Designing a small helical binder for a TetR family regulator

The target is a TetR family transcriptional regulator from Actinopolyspora righensis, or possibly one domain of it. The site is a mostly helical surface where hydrophobic side chains lie among threonines, serines, histidines and a few acidic residues.

The target sequence: MPQTRALRTRDRALKAGAFEFAQHGYSGTTLTDIARTAGITLGALTFHFATKRALAEAVCLHGRRVTEDETNRVITSSSPALQVIIDITYILIRLLREDDSVRALNRLGRERITSNWHDSWLPHVHALSERAGAEGKISPTSDPLTLTMFATGIVSVVETSILDVACSQTNTPSSVQVEQMWETILRAILPKEVKELPQPGLSRF

The starting minibinder, 73 residues long: MSNLSKKERKEAYRKYLEKLNKEAREKLVEALMKIYRNEHPNATEEELEAQRKYDRDILERSDKIYIKFQLGE

Predicted complex (target, then binder):
């Protein structure tokens, strides 16, 4: 069926574009490379995406949608705000490891081709940090805004390690290492009477 | 306070965020270095200092992202 074939071709172009932009960035990628990776002609590619910028925008839009869809599952839960923040960081790290569109969005945002990937999740984490403070779950001597900074920092370590692995330097932090980061931070900001630290739920990567 | 210009209030808030970020950053650096030492028990003092600088550099860039967000920049 012509419409079904056209949708498959567009999807292949998007997937190939996401892979190529994630691996080589905007300036390091050509439409010819993407068409080759997708297994389609350049003409078929340009029928769906007339320019490299149009394809990059579509890839980045998909990466933002994936990020929003995945994080919304925990944002809309009734869990304590601190638990939701932790779960979000696990989701974000899994997406950086496993999703070409998210990796492409992250890289192209750092290259200033598009808005940053952080825009798709940072406002939610910030609102949750304020809610965690209002819930009375962090030490009164700690500013709840530091939760946003810790979450952003943990994610940034993983973002940077992915680029360094591409340069053959280090491995991306494991879920155990991310848990250790959170454990150390939480012992510093939770009231002393709290003995059991929040644990990642189903969001573990 | 009410007499401060919009620009002056924004700059004061930026300084507050930078101070808060510095405190948070140092705690996260310690968490990262604890992990690194456990995984590299034979690391030299030079390797440890290089790793600490690397971790700090990452987190300083992260601070800029957060501050830009908070200031609407």
């Amino acid at each position: 069926m012509p419409q079904t074939r056209a949708l498959r071709t567009r999807d292949r172009a998007l997937k190939a574009g996401a892979f190529e932009f994630a691996q080589h960035g905007y300036s390091g990628t050509t439409l010819t490379d993407i068409a080759r990776t997708a297994g389609i002609t350049l003409g078929a590619l340009t029928f769906h995406f007339a320019t490299k910028r149009a394809l990059a925008e579509a890839v980045c839009l998909h990466g933002r949608r994936v990020t929003e869809d995945e994080t919304n599952r925990v944002i809309t839960s009734s869990s304590p705000a601190l638990q939701v923040i932790i779960d979000i960081t696990y989701i974000l790290i899994r997406l950086l490891r496993e999703d070409d569109s998210v990796r492409a969005l992250n890289r192209l945002g750092r290259e200033r081709i598009t808005s940053n990937w952080h825009d798709s999740w940072l406002p939610h984490v910030h609102a949750l940090s304020e809610r965690a403070g209002a819930e009375g779950k962090i030490s009164p001597t700690s500013d709840p805004l530091t939760l946003t900074m810790f979450a952003t920092g943990i994610v940034s370590v993983v973002e940077t390690s992915i680029l360094d692995v591409a340069c053959s330097q280090t491995n991306t932090p494991s879920s155990v290492q991310v848990e250790q980061m959170w454990e150390t931070i939480l012992r510093a900001i939770l009231p002393k009477e709290v003995k059991e630290l929040p644990q990642p739920g189903l969001s573990r990567f | 306070m009410s007499n401060l210009s919009k620009k002056e209030r924004k700059e004061a808030y930026r300084k507050y965020l930078e101070k808060l970020n510095k405190e948070a950053r140092e705690k996260l650096v310690e968490a990262l270095m604890k992990i690194y030492r456990n995984e590299h028990p034979n690391a030299t003092e030079e390797e440890l200092e290089a790793q600490r600088k690397y971790d700090r550099d990452i987190l300083e860039r992260s601070d800029k992202i957060y501050i830009k967000f908070q200031l609407g920049e």

All structures and binding outcomes here come from computation, and none has been measured. Residues numbered above 100 in this account belong to the target, and the rest to the binder.

The starting binder meets the site with two helices. The first runs from the target's Asp143 past Met149 and Phe150 to Gln177, and the second from Asp164 across to His118 and His126. Each trial makes replacements in the template, the best design so far, and is judged against it.

What does Ala31Leu/Ile58Thr/Ile65Thr do to the starting design? It is expected to reduce affinity, so the template stays. On the first helix, Leu31 adds the target's Met181 to the Thr184 contact that alanine makes. On the second, Thr58 keeps Thr160 but loses Val157, and Thr65 leaves His118 and only grazes Asn116. Trading isoleucines for smaller, more polar threonines may cost more packing than the leucine supplies.

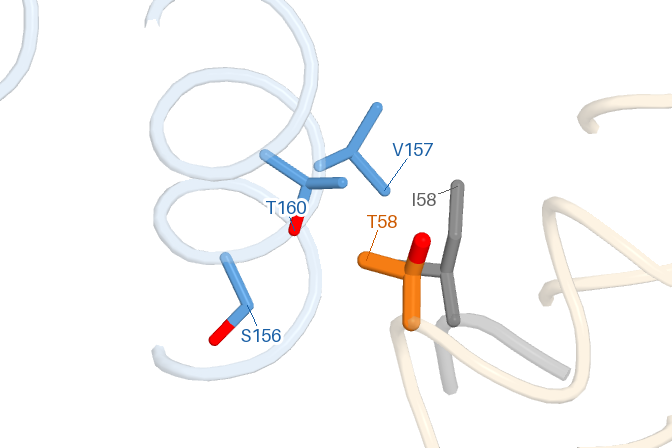
Ile58Thr beside the target's Ser156, Val157 and Thr160, with the old side chain gray, the new one orange and target residues blue. Throughout, dashed lines are the polar contacts of just the one model drawn; the text follows the consensus of the predictions, so the two can differ.

How does Arg37Lys/Tyr66Phe fare? It is expected to help, and becomes the template. Neither side chain at position 37 has a lasting contact with the target. On the second helix, Phe66 keeps the tyrosine's contacts with Thr148 and Met149 and adds Leu145. A ring without its hydroxyl plausibly suits this mostly nonpolar patch, though the two replacements are not tested apart.

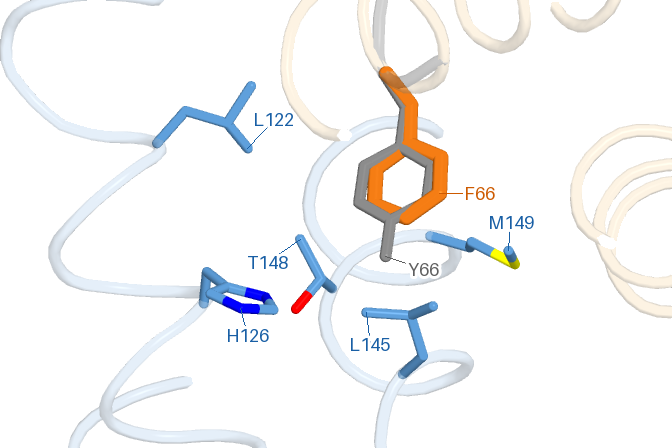
Tyr66Phe among the target's Leu145, Thr148 and Met149.

What happens with Leu20Phe/Ala24Ser/Phe69Tyr? The set is expected to hurt badly and is dropped. On the first helix, Phe20 stays against Asp143, Leu145 and Thr146 but loses the leucine's contact with Met149, while Ser24 keeps Met149 and loses Phe150. Tyr69 touches the same residues as phenylalanine. Poorer cover of the target's hydrophobic Met149 and Phe150, with a hydroxyl placed beside them, is a likely cost.

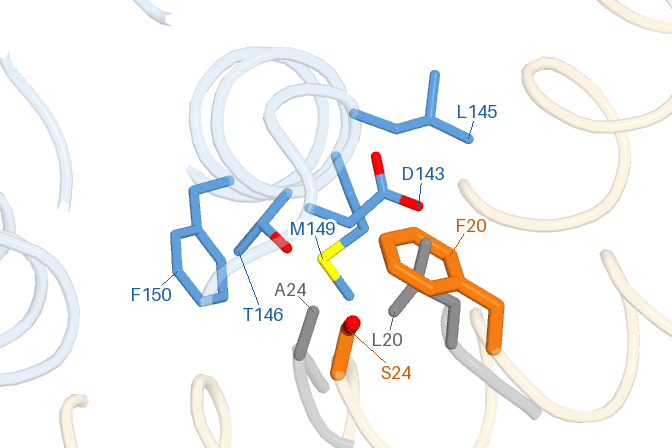
Leu20Phe/Ala24Ser with the target's Asp143, Leu145, Thr146, Met149 and Phe150.

What about two arginines on the second helix, Ile65Arg/Gln70Arg? They are expected to enhance affinity, and both are carried forward. Arg65 rests on His118 as isoleucine does and adds a hydrogen bond to Ser156, although it comes near the positive charge of the target's Arg110. Arg70 lies against His126 where glutamine makes a hydrogen bond. Arginine can pack with its stem and bond with its tip, which may suit this partly polar region.

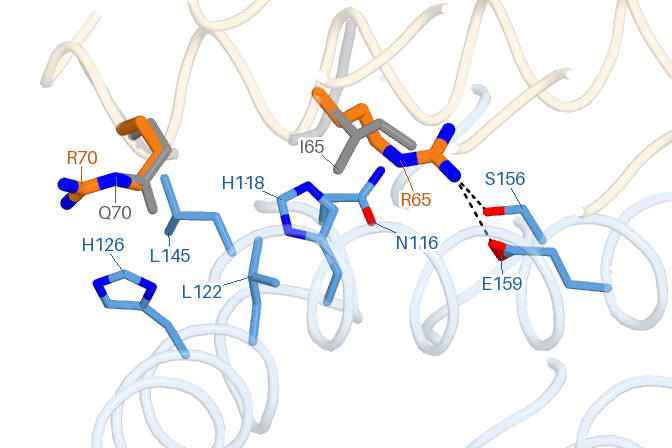
Ile65Arg/Gln70Arg near the target's His118, His126 and Ser156.

Where does Tyr16Ile/Arg65Trp lead? It is expected to reduce affinity sharply, and the template stands. The binder can no longer be placed reliably on the target, so there are no new contacts to read. Isoleucine cannot make Tyr16's hydrogen bond to Asp143, and a rigid tryptophan may not fit where arginine reaches His118 and Ser156, but either explanation is conjecture.

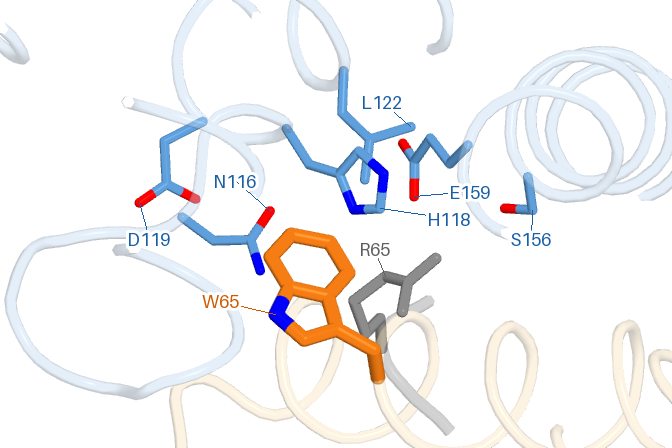
Arg65Trp with the target's Asn116, His118 and Ser156.

How do the aromatic replacements Ala31Phe/Leu59Phe/Phe69Tyr perform? They are expected to hurt a great deal, and none is kept. Phe31 meets Gln180 and Met181 instead of Thr184, Phe59 adds Val157 to Gly153, and Tyr69 keeps its partners. The whole binder shifts, parting Ala24 from Met149, Lys27 from Ala188 and Ile35 from Met181. That suggests the new ring at 31, at 59 or at both is too bulky for the existing fit.

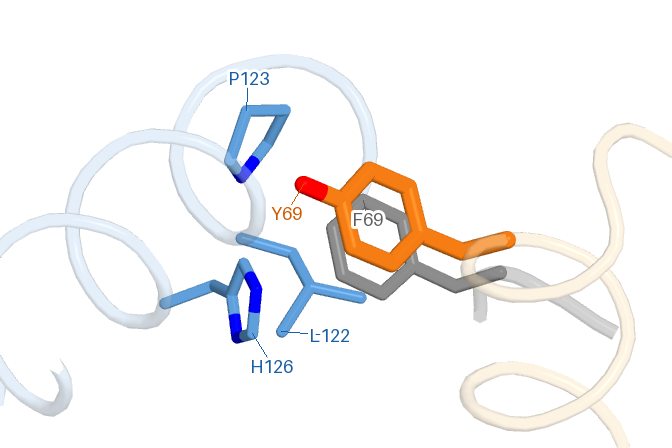
Phe69Tyr beside the target's Leu122, Pro123 and His126.

What comes of Glu39Thr/Phe69Tyr? The pair is expected to reduce affinity and is set aside. Position 39, at the end of the first helix, only brushes Gln177 with either side chain. Tyr69 stays on Leu122 and Pro123 but here loses His126. The added hydroxyl may unsettle the ring, although a cost from threonine, which is less at home in helices than glutamate, cannot be excluded.

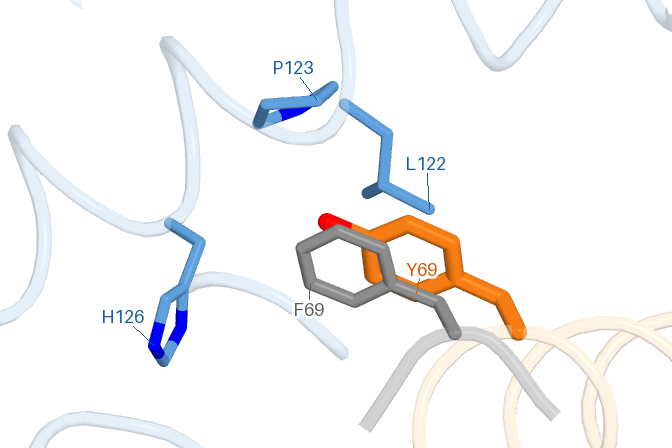
Phe69Tyr and the target's Leu122, Pro123 and His126 in close-up.

What is the effect of Lys27Phe/Asp55Leu/Asp63Asn? It is expected to enhance affinity, and all three enter the template. Lys27 already lies against the target's Phe150 and Ala188, and phenylalanine extends that contact to Thr184 and Ile185. On the second helix, Leu55 reaches Val157 where aspartate has no stable partner, while position 63 stays out of contact. Burying more nonpolar surface at 27 and 55 is the probable benefit.

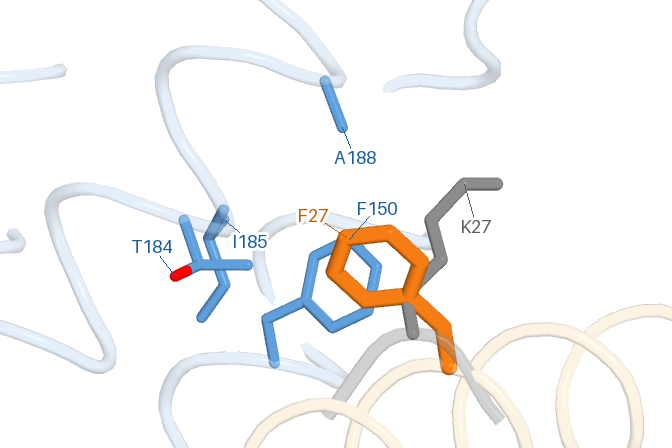
Lys27Phe among the target's Phe150, Thr184, Ile185 and Ala188.

And Leu28Tyr/Ile58Ala? This pair is expected to hurt severely and is discarded. No trustworthy arrangement of the complex emerges, so only the old contacts offer clues. Leu28 sits against Phe150 and Gly153, and Ile58 covers Ser156, Val157 and Thr160. Glycine lets a neighboring helix come close, so tyrosine may find too little room, while alanine removes most of a well-packed side chain.

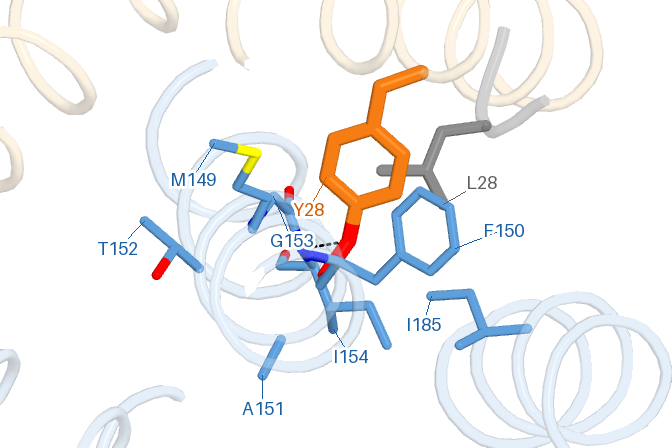
Leu28Tyr near the target's Phe150, Gly153, Ile154 and Ile185.

How does Tyr16Arg/His40Asn compare? It is expected to leave affinity about the same, and the template is unchanged. Tyr16 leans on Asp143 and hydrogen-bonds to it, whereas Arg16 forms a salt bridge with it. One polar interaction seems to stand in for the other. Position 40, in the binder's loop, makes no persistent contact either way.

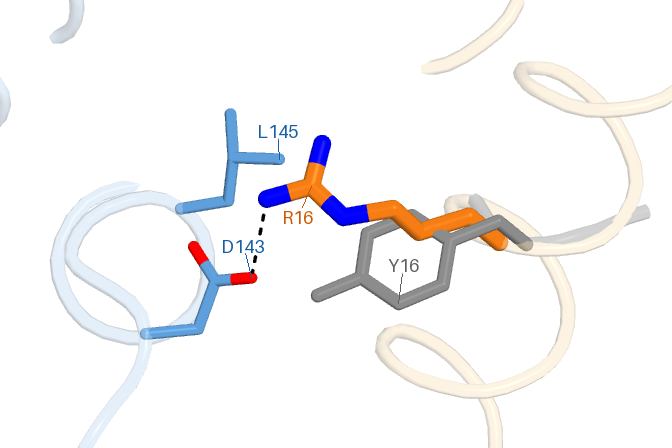
Tyr16Arg beside the target's Asp143 and Leu145.

What follows from Asn21Ala/Ala31Ile/His40Asn? The set is expected to help and becomes the new template. Ala31 hardly reaches Thr184, whereas Ile31 settles against both Met181 and Thr184, though Leu28 loses Ile185. Ala21 keeps the Met149 contact, and Asn40 remains away from the target. Isoleucine may fill spare room, and alanine favors a helix more than asparagine does. Leucine at 31 reaches the same partners in the unsuccessful first trial, so those contacts alone guarantee nothing.

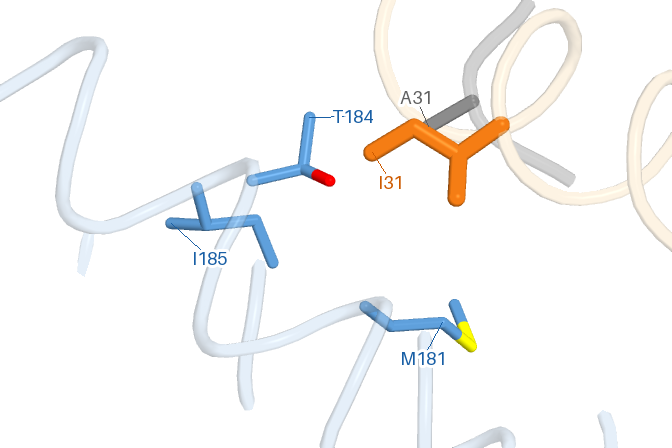
Ala31Ile with the target's Met181, Thr184 and Ile185.

What does Leu20Phe/Ala24Ser/Ser62Gly bring? It is expected to reduce affinity greatly and is not adopted. This time Phe20 retains all of leucine's partners, but Ser24 again loses Phe150. Gly62 gives up the serine's hydrogen bonds to Thr152 and Ser156 and may loosen the second helix. Both large losses involving Leu20Phe/Ala24Ser cast suspicion on that pair, without separating its members or clearing their companions.

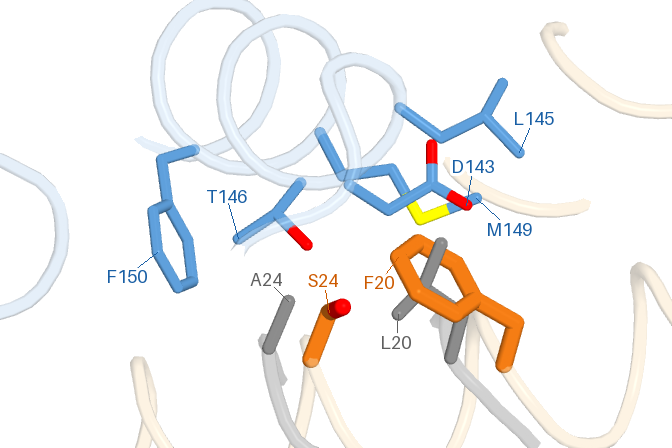
Leu20Phe/Ala24Ser near the target's Leu145, Thr146, Met149 and Phe150.

What if two positions return to their starting residues, with Ala21Asn/Phe27Lys? The reversal is expected to hurt substantially, so Ala21 and Phe27 stay. Lys27 holds only Phe150, letting go of Thr184, Ile185 and Ala188, and Asn21 merely skims Leu145 and Met149. Nearby, Leu20 loses Thr146 and Met149, and Ala24 loses Phe150. Together, the two nonpolar residues appear to keep this stretch of the first helix seated.

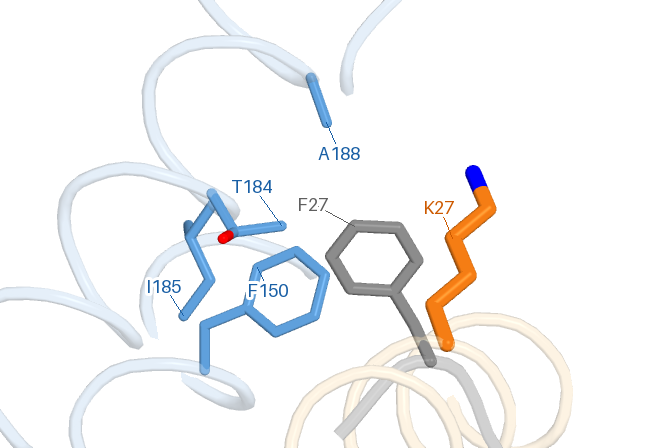
Phe27Lys with the target's Phe150, Thr184, Ile185 and Ala188.

How does the binder take Phe27Leu/Tyr54Ser/Phe66Trp? The combination is expected to reduce affinity, and the template holds. Leu27 reaches only Phe150, which suggests that being hydrophobic is not enough to span this patch. Ser54 loses the tyrosine's packing against Thr160 and Cys167 and its hydrogen bond to Asp164. Trp66 adds Leu122 and Leu145 to Thr148 and Met149, apparently without making up the difference.

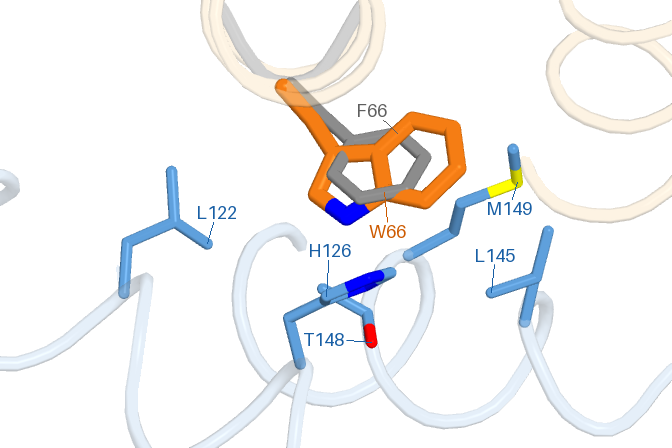
Phe66Trp among the target's Leu122, Leu145, Thr148 and Met149.

What is the result of Leu17Val/Leu59Val/Arg61Gln? It is expected to make little difference and is not carried forward. Position 17 remains on the fringe of Leu145 and Met149, and Gln61 gives up only a faint contact with Thr160. Val59 loses Gly153 and scarcely reaches Val157. Elsewhere, Ser62 and Phe66 gain contacts while Leu20 and Phe27 lose some, so the changes may roughly cancel.

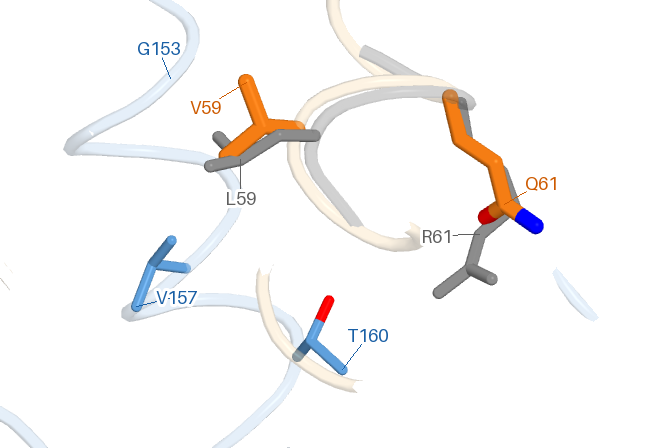
Leu59Val/Arg61Gln beside the target's Gly153, Val157 and Thr160.

How does Leu32Val/Arg70Gln turn out? Affinity is expected to stay about level, and the template is retained. The shorter Val32 keeps Met181 but loses Val157, while Leu28 picks up Ile154. Gln70 restores a hydrogen bond to His126 in place of arginine's packing, and Arg65 loses the hydrogen bond it makes to His118 in this template. The target's His126 seems to accept either kind of partner.

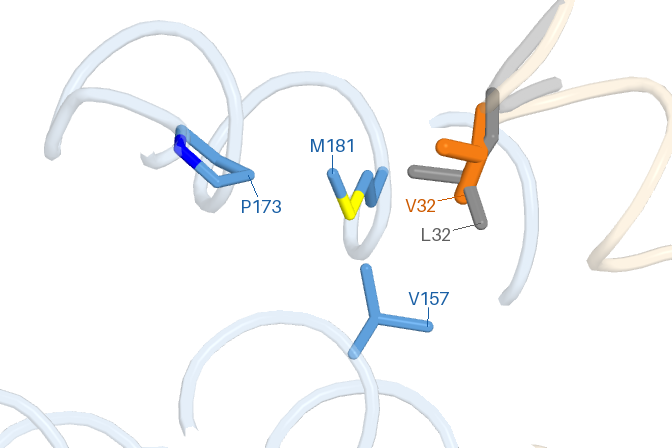
Leu32Val with the target's Val157, Pro173 and Met181.

What does Arg65Met/Phe69Tyr do? It is expected neither to help nor to hurt appreciably, so the template remains. Met65 loses both the packing and the hydrogen bond that arginine has with His118. Tyr69 keeps Leu122, Pro123 and His126 and now hydrogen-bonds to that histidine. The gain may offset the loss, and tyrosine's worth at 69 seems to depend on its surroundings.

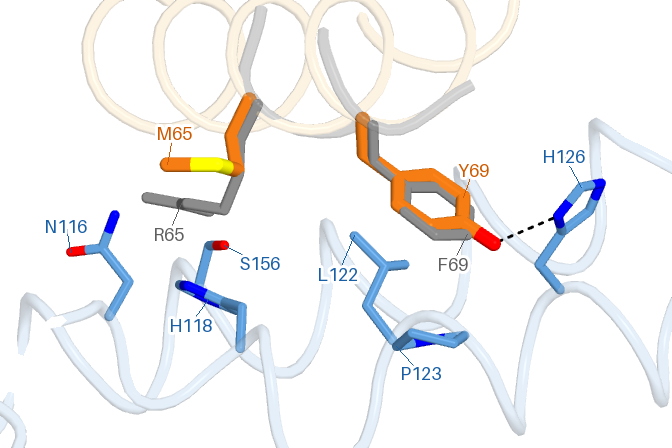
Arg65Met/Phe69Tyr near the target's His118, Leu122, Pro123 and His126.

The best design overall is the template completed by Asn21Ala/Ala31Ile/His40Asn, which also carries Arg37Lys/Tyr66Phe, Ile65Arg/Gln70Arg and Lys27Phe/Asp55Leu/Asp63Asn. It is predicted to bind far better than the starting design, and its interface is modelled with confidence.

Its sequence: MSNLSKKERKEAYRKYLEKLAKEAREFLVEILMKIYKNENPNATEEELEAQRKYLRDILERSNKRFIKFRLGE

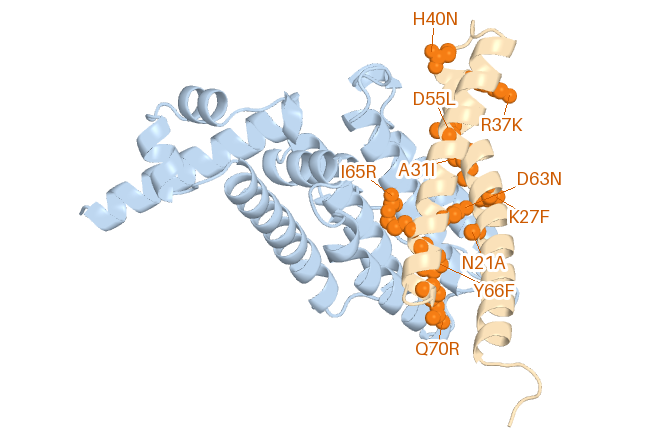
The whole final complex, with the target pale blue, the binder pale orange and the side chains that differ from the start as orange spheres.

What, then, does this target want? The predictions favor a continuous nonpolar face with side chains sized to fit, though every trial changes several positions at once. On the binder's first helix, that means Leu20 and small alanines at 21 and 24 over the target's Met149 and Phe150, and a broad Phe27 spanning Phe150, Thr184, Ile185 and Ala188. Medium aliphatic residues follow, with Leu28 against Gly153 and Ile31, Leu32 and Ile35 around Met181. On the second helix, Leu55, Ile58 and Leu59 gather on Val157, Phe66 covers Thr148 and Met149, and Phe69 lies on Leu122, Pro123 and His126.

Around that face, the predictions favor polar partners for the target's polar groups: tyrosine or arginine at 16 for Asp143, Glu39 for Gln177, Tyr54 for Asp164, Ser62 for Thr152 and Ser156, Arg65 for His118, and arginine or glutamine at 70 for His126. They tolerate combinations containing valine at 32 or 59, or methionine at 65. They disfavor those that put large rings at 20, 28, 31, 59 or 65, place serine at 24, replace Phe27 with lysine or leucine, or cut back the side chains at 54, 58 or 62.